The target was the RNA polymerase subunit sigma-70 from Bacillota, possibly a single domain of it.

Target sequence: MRGDYEILTRLRDRDQAALETAIRRYSGYVAAVVKKTLGDDCARQDIEELTADAFVALWANAGKLRDDSDLKYWLAIVVRNASLRRRQKSVSTVPLEENLVFDRTPATQAEKRERIRQVREAVDGLEPVDREIFLRHYFWHQPVQQIAREMDKNSSAIKSRLARGREKLRKILLKEDCPI

Starting nanobody (VHH): EVQLLESGGGLVQPGGSLRLSCAASGFLFLLSAMSWVRQAPGKGPEWVSGISFGGWSTYYADSVQGRFTISRDNSKNTLYLQMNSLRAEDTAVYYCARHKRYGSIGAGSLNGIASRGQGTLVTVSS

Modelled complex:
Amino acid sequence: MRGDYEILTRLRDRDQAALETAIRRYSGYVAAVVKKTLGDDCARQDIEELTADAFVALWANAGKLRDDSDLKYWLAIVVRNASLRRRQKSVSTVPLEENLVFDRTPATQAEKRERIRQVREAVDGLEPVDREIFLRHYFWHQPVQQIAREMDKNSSAIKSRLARGREKLRKILLKEDCPI
Amino acid sequence: EVQLLESGGGLVQPGGSLRLSCAASGFLFLLSAMSWVRQAPGKGPEWVSGISFGGWSTYYADSVQGRFTISRDNSKNTLYLQMNSLRAEDTAVYYCARHKRYGSIGAGSLNGIASRGQGTLVTVSS
């Protein structure tokens, strides 16, 4: 049973101290997700609004979440989707998935969207610990030392898991491209 | 059922200090952005300071930057304004204000305010 289960149980009981605990524990991570998704020149107010909205959503939906929910991951999904909706204008972003697994620029917008989708599905297929490390490093641009501190691991272990995760993604993406 | 109850105003000499408090109830204070707004005699309201949800970002009007400090105690649902180096032009009724949107004060303007208290009078006079 995870500390997330205790937080989730208390949230269902409408315990606002549990919400404060969740904010203390995850708001830095959630804010990093927002900033990366919106871009480095985004307004601080947008980061704050989208971050708070994720915790509003957690507060409102705690009764609907499974007992084994990973709250950090759930918050990241919610806030990334909300941030993408706010970013609606022209955005010259190179998604980390595209830089990580492609050695060429996609020729069309449809091809780009499909490759991003493929990489996201492959990342979702990683072991939970490896997925979190990978998302923190490549989607949220956290340096290895910060990931190590926050996940209570040493930097060498983080680097090794990143290297293995990259290789697993390459194998998955090459397999999907193979003819039947 | 939203309530915002300001206290701590009074008469103070120039250069003095006061600490304003605002007791909040009837809403999710923890997720709310909060502000202080003041209205001097014969003038319109002026946004003074704001604080994001959880207290991680603070904002100040140029006229008070470096002299005033906004803070919050989420366990007590209380907003504070520490006012130092007070000047005659700080004389106003000070209002605690809750913003419409969770998280942020927005552009730092009156436009985003959903509700305010009755206010507390601060008089700075020699």
């Amino acid at each position: 049973m995870r500390g997330d289960y205790e937080i989730l149980t208390r949230l269902r009981d409408r315990d606002q101290a549990a919400l404060e605990t969740a904010i203390r524990r995850y708001s830095g991570y959630v804010a990093a997700v927002v900033k990366k998704t919106l871009g480095d020149d985004c307004a601080r107010q947008d980061i704050e609004e989208l971050t708070a909205d994720a915790f509003v959503a957690l507060w409102a939906n705690a009764g609907k979440l499974r007992d084994d929910s990973d709250l950090k991951y759930w918050l990241a999904i919610v806030v990334r989707n909300a941030s993408l909706r706010r970013r609606q204008k022209s955005v010259s972003t190179v998604p980390l998935e595209e830089n990580l697994v492609f050695d060429r620029t996609p020729a069309t917008q449809a091809e780009k969207r499909e490759r991003i989708r493929q990489v996201r599905e492959a990342v979702d297929g990683l072991e939970p610990v490896d997925r979190e490390i990978f998302l923190r490093h490549y989607f949220w641009h956290q340096p290895v030392q910060q990931i190590a501190r926050e996940m209570d691991k040493n930097s060498s272990a983080i680097k090794s898991r990143l290297a293995r995760g990259r290789e697993k993604l390459r194998k998955i993406l090459l397999k999907e491209d193979c003819p039947i | 059922e939203v309530q915002l109850l300001e206290s701590g105003g009074g008469l103070v000499q120039p250069g003095g200090s006061l600490r304003l408090s605002c007791a909040a109830s009837g809403f999710l204070f923890l997720l709310s952005a909060m502000s202080w707004v003041r209205q001097a005699p014969g003038k319109g309201p002026e946004w003074v300071s704001g604080i994001s949800f959880g207290g991680w970002s603070t904002y100040y009007a140029d006229s008070v930057q470096g002299r005033f400090t906004i803070s919050r105690d989420n366990s007590k649902n209380t907003l504070y304004l520490q006012m130092n180096s007070l000047r005659a032009e700080d004389t106003a009724v000070y209002y605690c204000a809750r913003h419409k949107r969770y998280g942020s004060i927005g552009a730092g303007s009156l436009n985003g305010i959903a509700s305010r208290g009755q206010g507390t009078l601060v008089t700075v006079s020699s």

The target's site was helical, with a nonpolar patch (Leu19, Ile23, Ala52, Phe55, Val56, Trp59) and a polar, largely acidic stretch (Arg44, Gln45, Glu48, Glu49, Asp53). Numbering is sequential along each chain and follows no antibody scheme. All structures and binding effects were computed, not measured.

## Trial 1: L30F+F53W

Introducing L30F+F53W brought a large decline in predicted binding. In CDR1, Phe30 met the same target residues as leucine had, while Trp53 in CDR2 added a hydrogen bond to the backbone of target Glu48. However, the binder shifted, perhaps to fit the larger rings, and its Arg101 lost a salt bridge to target Glu49.

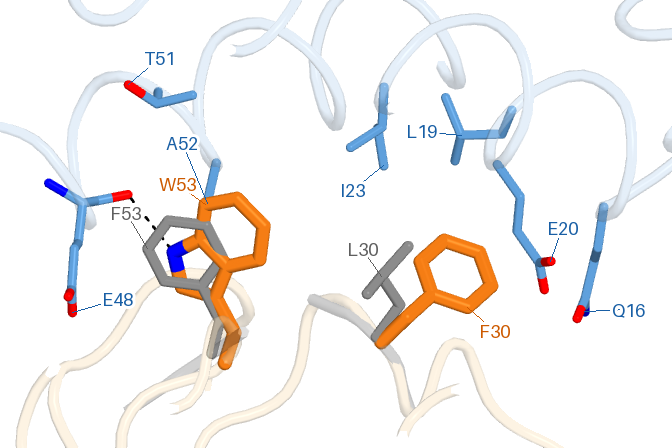
L30F+F53W near target Leu19, Ile23 and Glu48, with old side chains gray, new ones orange and target residues blue. Dashes in these pictures mark polar contacts in a single prediction; the text follows the consensus of the predictions, so the two can differ.

## Trial 2: F53A+R101Y

F53A+R101Y left the predicted hold far looser than the starting design's. It removed a ring lying against target Glu48, Thr51 and Ala52, along with the CDR3 charge paired with target Glu49. No reliable pose emerged, and either loss could have been responsible.

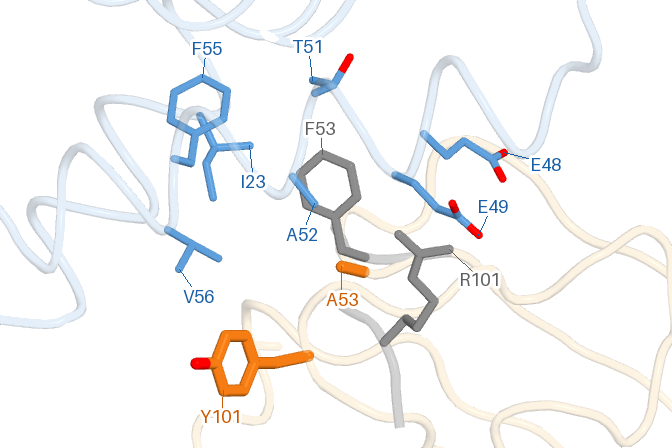
F53A+R101Y laid onto the earlier pose, near target Glu49, Thr51 and Ala52.

## Trial 3: L30G+S104R

The effect of L30G+S104R on predicted binding was favorable, and this became the working design. Gly30 gave up most of leucine's packing, but Arg104 in CDR3 formed salt bridges with target Asp46 and Glu49. The binder shifted, losing Arg101's bridge and gaining a hydrogen bond from Asn74 to target Glu20. The new charge pairs plausibly outweighed the losses, despite the nearby target Arg86.

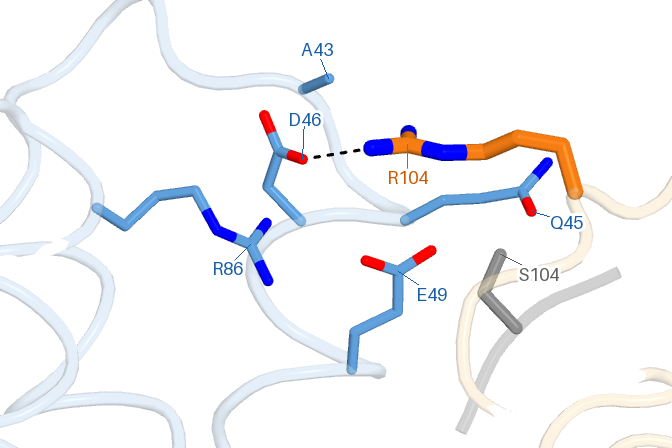
S104R near target Asp46, Glu49 and Arg86.

## Trial 4: L28D+S52T

With L28D+S52T came a steep drop in predicted binding. Binder Leu28 had rested against target Gln16, Leu19 and Trp59, and Ser52 against target Glu48. The variant could not be placed confidently. A carboxylate probably suited leucine's largely nonpolar niche poorly, although threonine may have contributed.

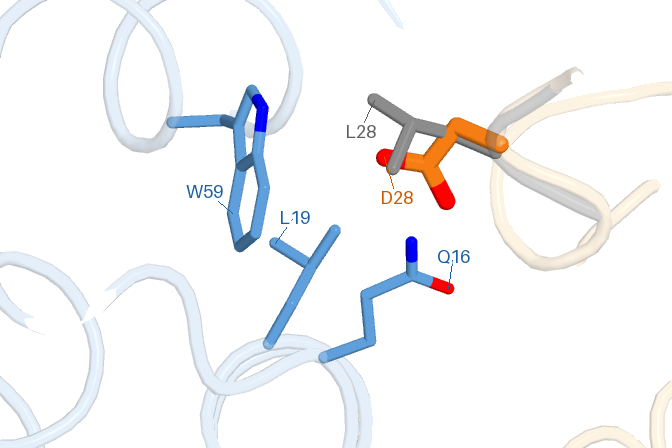
L28D laid onto the earlier pose, beside target Gln16, Leu19 and Trp59.

## Trial 5: L28P+Y59T

L28P+Y59T made the modelled grip much looser than the working design's, with no dependable pose. Proline may have bent CDR1 away from target Trp59, and threonine was probably too short to keep Tyr59's hydrogen bond to target Glu48.

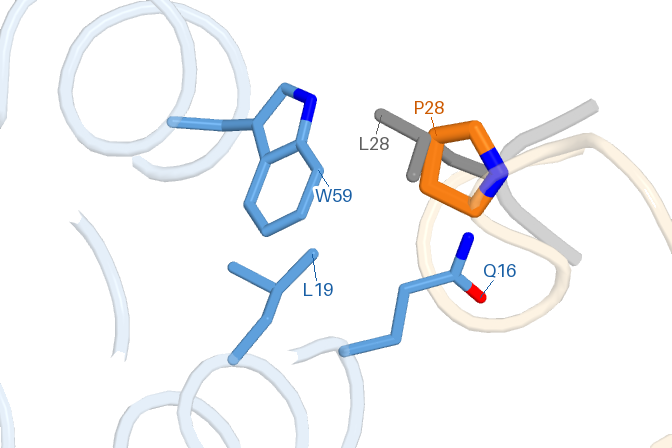
L28P beside target Gln16, Leu19 and Trp59.

## Trial 6: R104G+I105L

The computed effect of R104G+I105L was strongly detrimental. Gly104 lost both salt bridges, and Leu105 kept a backbone hydrogen bond to target Gln45 without isoleucine's packing. Binder Tyr102 also lost its hydrogen bond to target Asp53, suggesting a wider loosening of CDR3.

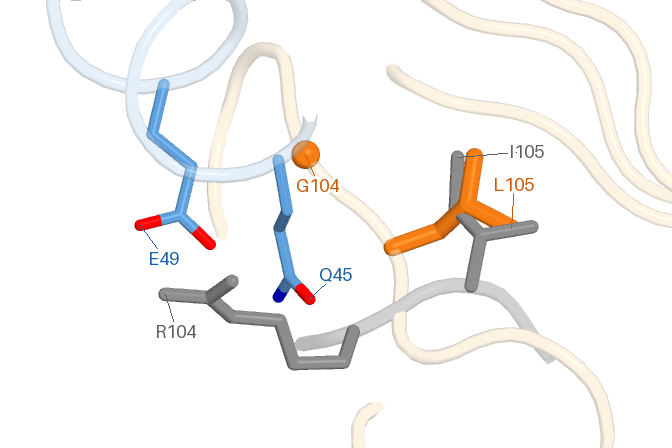
R104G+I105L near target Gln45 and Glu49.

## Trial 7: G30I+W56A+R104S+A107P

Introducing G30I+W56A+R104S+A107P sharply reduced predicted binding. Ile30 gained packing against target Glu20 and Ile23, but Ala56 no longer reached target Ser27, Ser104 lacked arginine's salt bridges, and the pose moved. Position 107 made no lasting contact before or after. No single replacement could be blamed.

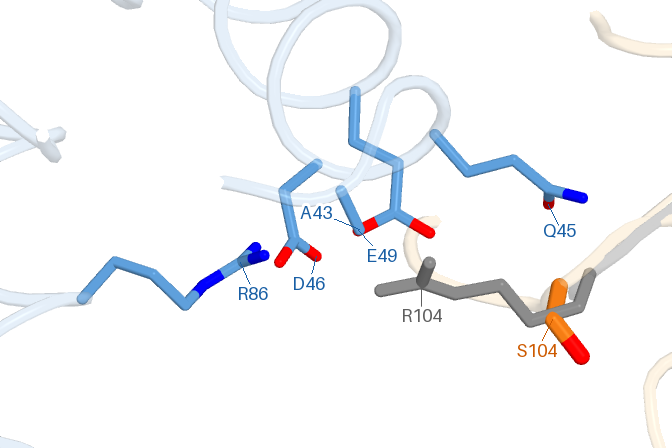
R104S near target Gln45, Asp46 and Glu49.

## Trial 8: F53W+G54L+W56I+I105V

F53W+G54L+W56I+I105V left the predicted hold far weaker. Trp53 extended phenylalanine's contacts to target Phe55, while Leu54 and Ile56 only grazed the target. Val105 lost both the packing and the backbone hydrogen bond to target Gln45, which may have cost more than the larger ring supplied.

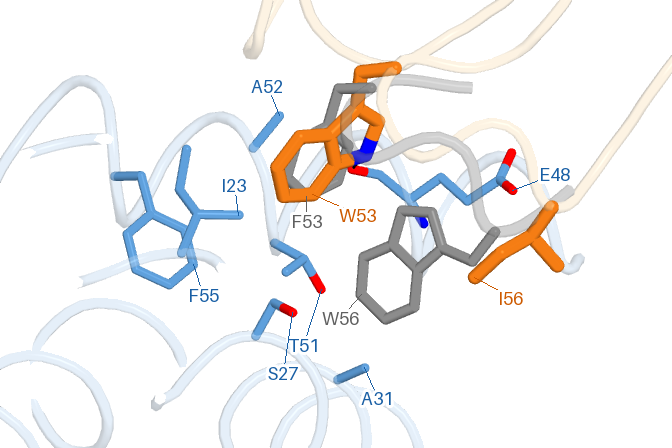
F53W+W56I near target Ser27, Glu48 and Phe55.

## Trial 9: G30L+L31V

G30L+L31V had a favorable effect on computed binding, and both replacements were carried forward. Leu30 again covered target Leu19, Glu20 and Ile23. The smaller Val31 kept target Val56 but released Leu19, Ile23 and Phe55. The two CDR1 neighbors may have shared the nonpolar patch better this way.

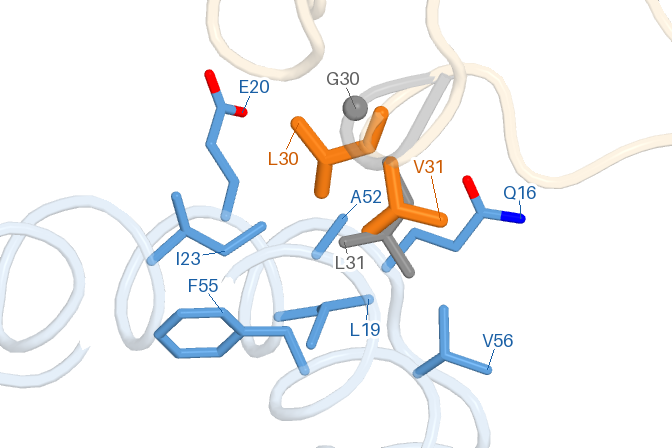
G30L+L31V against target Leu19, Glu20, Ile23 and Val56.

## Trial 10: L28Y+L30R+S52D+I105F

L28Y+L30R+S52D+I105F produced a large fall in predicted binding and no trustworthy pose. Both CDR1 leucines that had touched target Leu19 were gone, and Asp52 would have put a negative charge beside target Glu48. Either change could have disrupted the interface.

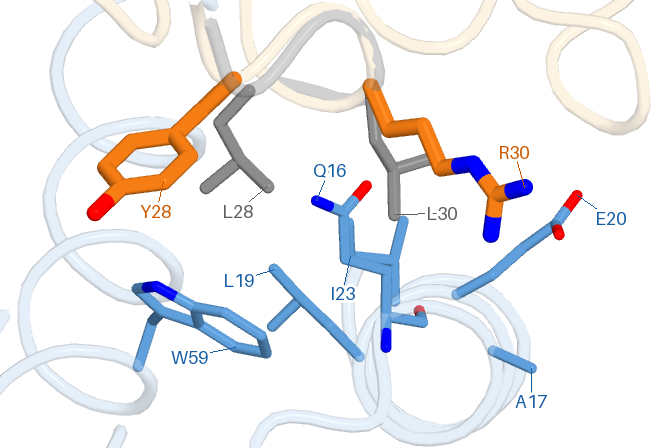
L28Y+L30R laid onto the earlier pose, near target Leu19, Glu20 and Trp59.

## Trial 11: L28E+L30R+F53P+R104Q

After L28E+L30R+F53P+R104Q, the expected hold was much looser than the working design's. Charges replaced two packing leucines, proline removed the ring against target Ile23, Thr51 and Ala52, and glutamine could not form salt bridges. With the pose uncertain, lost nonpolar coverage was only a likely explanation.

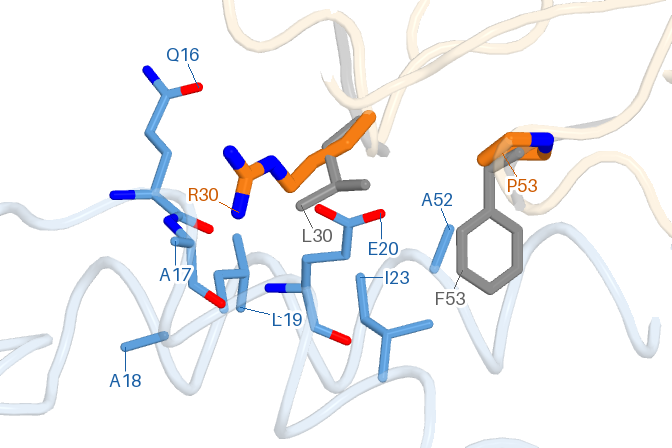
L30R+F53P laid onto the earlier pose, near target Leu19, Ile23 and Ala52.

## Trial 12: S52Y+R104I

The predicted effect of S52Y+R104I was highly unfavorable. Tyr52 gained a hydrogen bond to target Gln45, but binder Tyr59 lost its own to target Glu48, possibly through crowding. Ile104 merely brushed target Gln45 and offered no charge to its acidic neighbors.

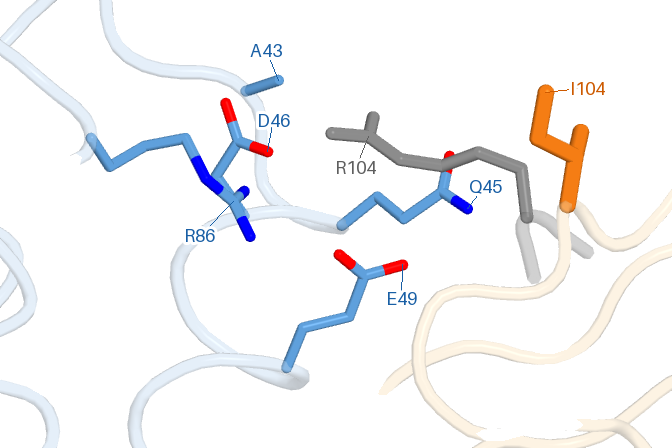
R104I near target Gln45, Asp46 and Glu49.

## Trial 13: S57R+R104W

Introducing S57R+R104W greatly lowered modelled binding. Arg57 exchanged serine's hydrogen bond to target Glu48 for a salt bridge, but sat close to the like-charged target Arg44. Trp104 lay against target Gln45 without arginine's bridges, and the binder shifted. The new charge pair apparently could not compensate.

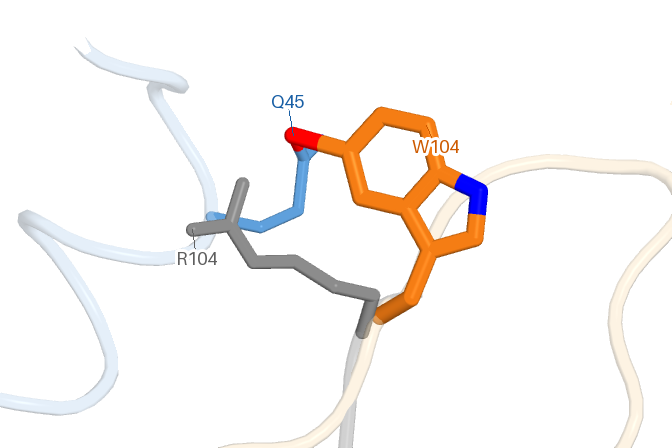
R104W beside target Gln45.

## Trial 14: F53W+G54L+W56R+R104S

F53W+G54L+W56R+R104S left the predicted hold tighter, and all four replacements entered the working design. Trp53 added target Phe55 to its contacts, Leu54 lightly touched target Ile23 and Ser27, and Arg56 gave up tryptophan's packing. Ser104 could form no salt bridge, but binder Arg101 regained its bridge to target Glu49.

That handover may explain why serine was tolerated here. F53W+G54L had also appeared in trial 8, where Ile105 was replaced and CDR1 differed, so its value seemed to depend on the accompanying residues.

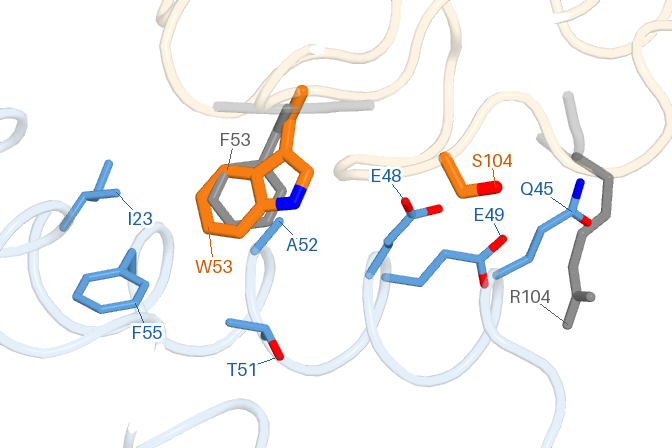
F53W+R104S near target Ile23, Gln45, Glu49 and Phe55.

## Trial 15: S52H+Y102E

The effect of S52H+Y102E on predicted binding was severely detrimental. His52 touched target Glu48 without serine's hydrogen bond. Glu102 lost tyrosine's contact with target Val56 and approached target Glu49 and Asp53, where repulsion was likely. The pose shifted, and binder Trp53 parted from target Phe55.

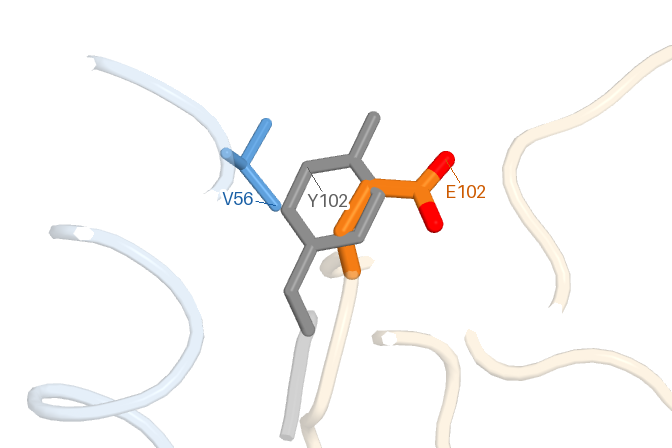
Y102E beside target Val56.

## Trial 16: V31L+S52G+R101G+S104G

V31L+S52G+R101G+S104G brought a large decline in computed binding. Leu31 reached more of the nonpolar patch than valine had, but the glycines removed the hydrogen bond to target Glu48, the salt bridge to Glu49 and packing against Gln45. These losses, perhaps with added loop flexibility, seemed to dominate.

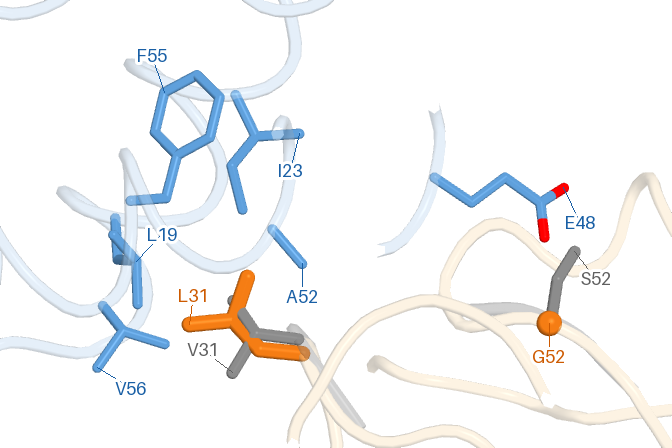
V31L+S52G near target Leu19, Glu48, Phe55 and Val56.

## The resulting design

The best design came from trial 14 and was predicted to bind far better than the start, with a confidently modelled interface. Its net changes were L31V+F53W+G54L+W56R.

Final sequence: EVQLLESGGGLVQPGGSLRLSCAASGFLFLVSAMSWVRQAPGKGPEWVSGISWLGRSTYYADSVQGRFTISRDNSKNTLYLQMNSLRAEDTAVYYCARHKRYGSIGAGSLNGIASRGQGTLVTVSS

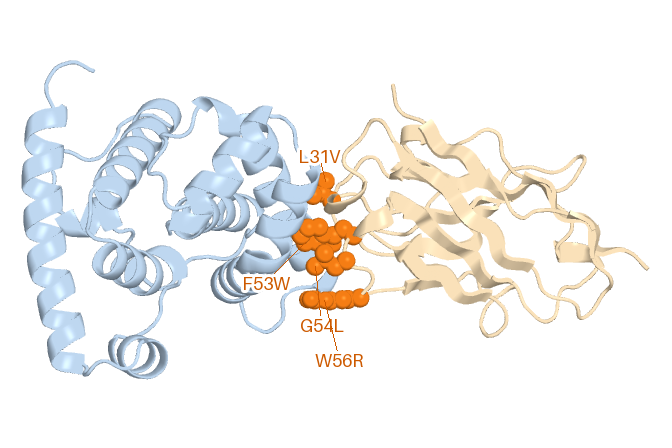
The final complex, with the target pale blue, the binder pale orange and side chains that differ from the start as orange spheres.

Because replacements always came in groups, preferences at single positions remained inferences. On the target's nonpolar patch, the predictions favored leucines at binder positions 28 and 30, valine at 31, an aromatic ring at 53, and tyrosine at 102 against target Val56.

Along the acidic stretch, they favored small hydrogen-bonding serines at 52 and 57 facing target Glu48, with Tyr59 and the CDR3 backbone engaging target Gln45. Every working design also had an arginine, at 101 or 104, paired with target Glu49. The predictions disfavored combinations that put charges on the nonpolar patch, removed the ring at 53, enlarged position 52, brought acids toward the target's carboxylates, or left Glu49 without a positive partner on the binder.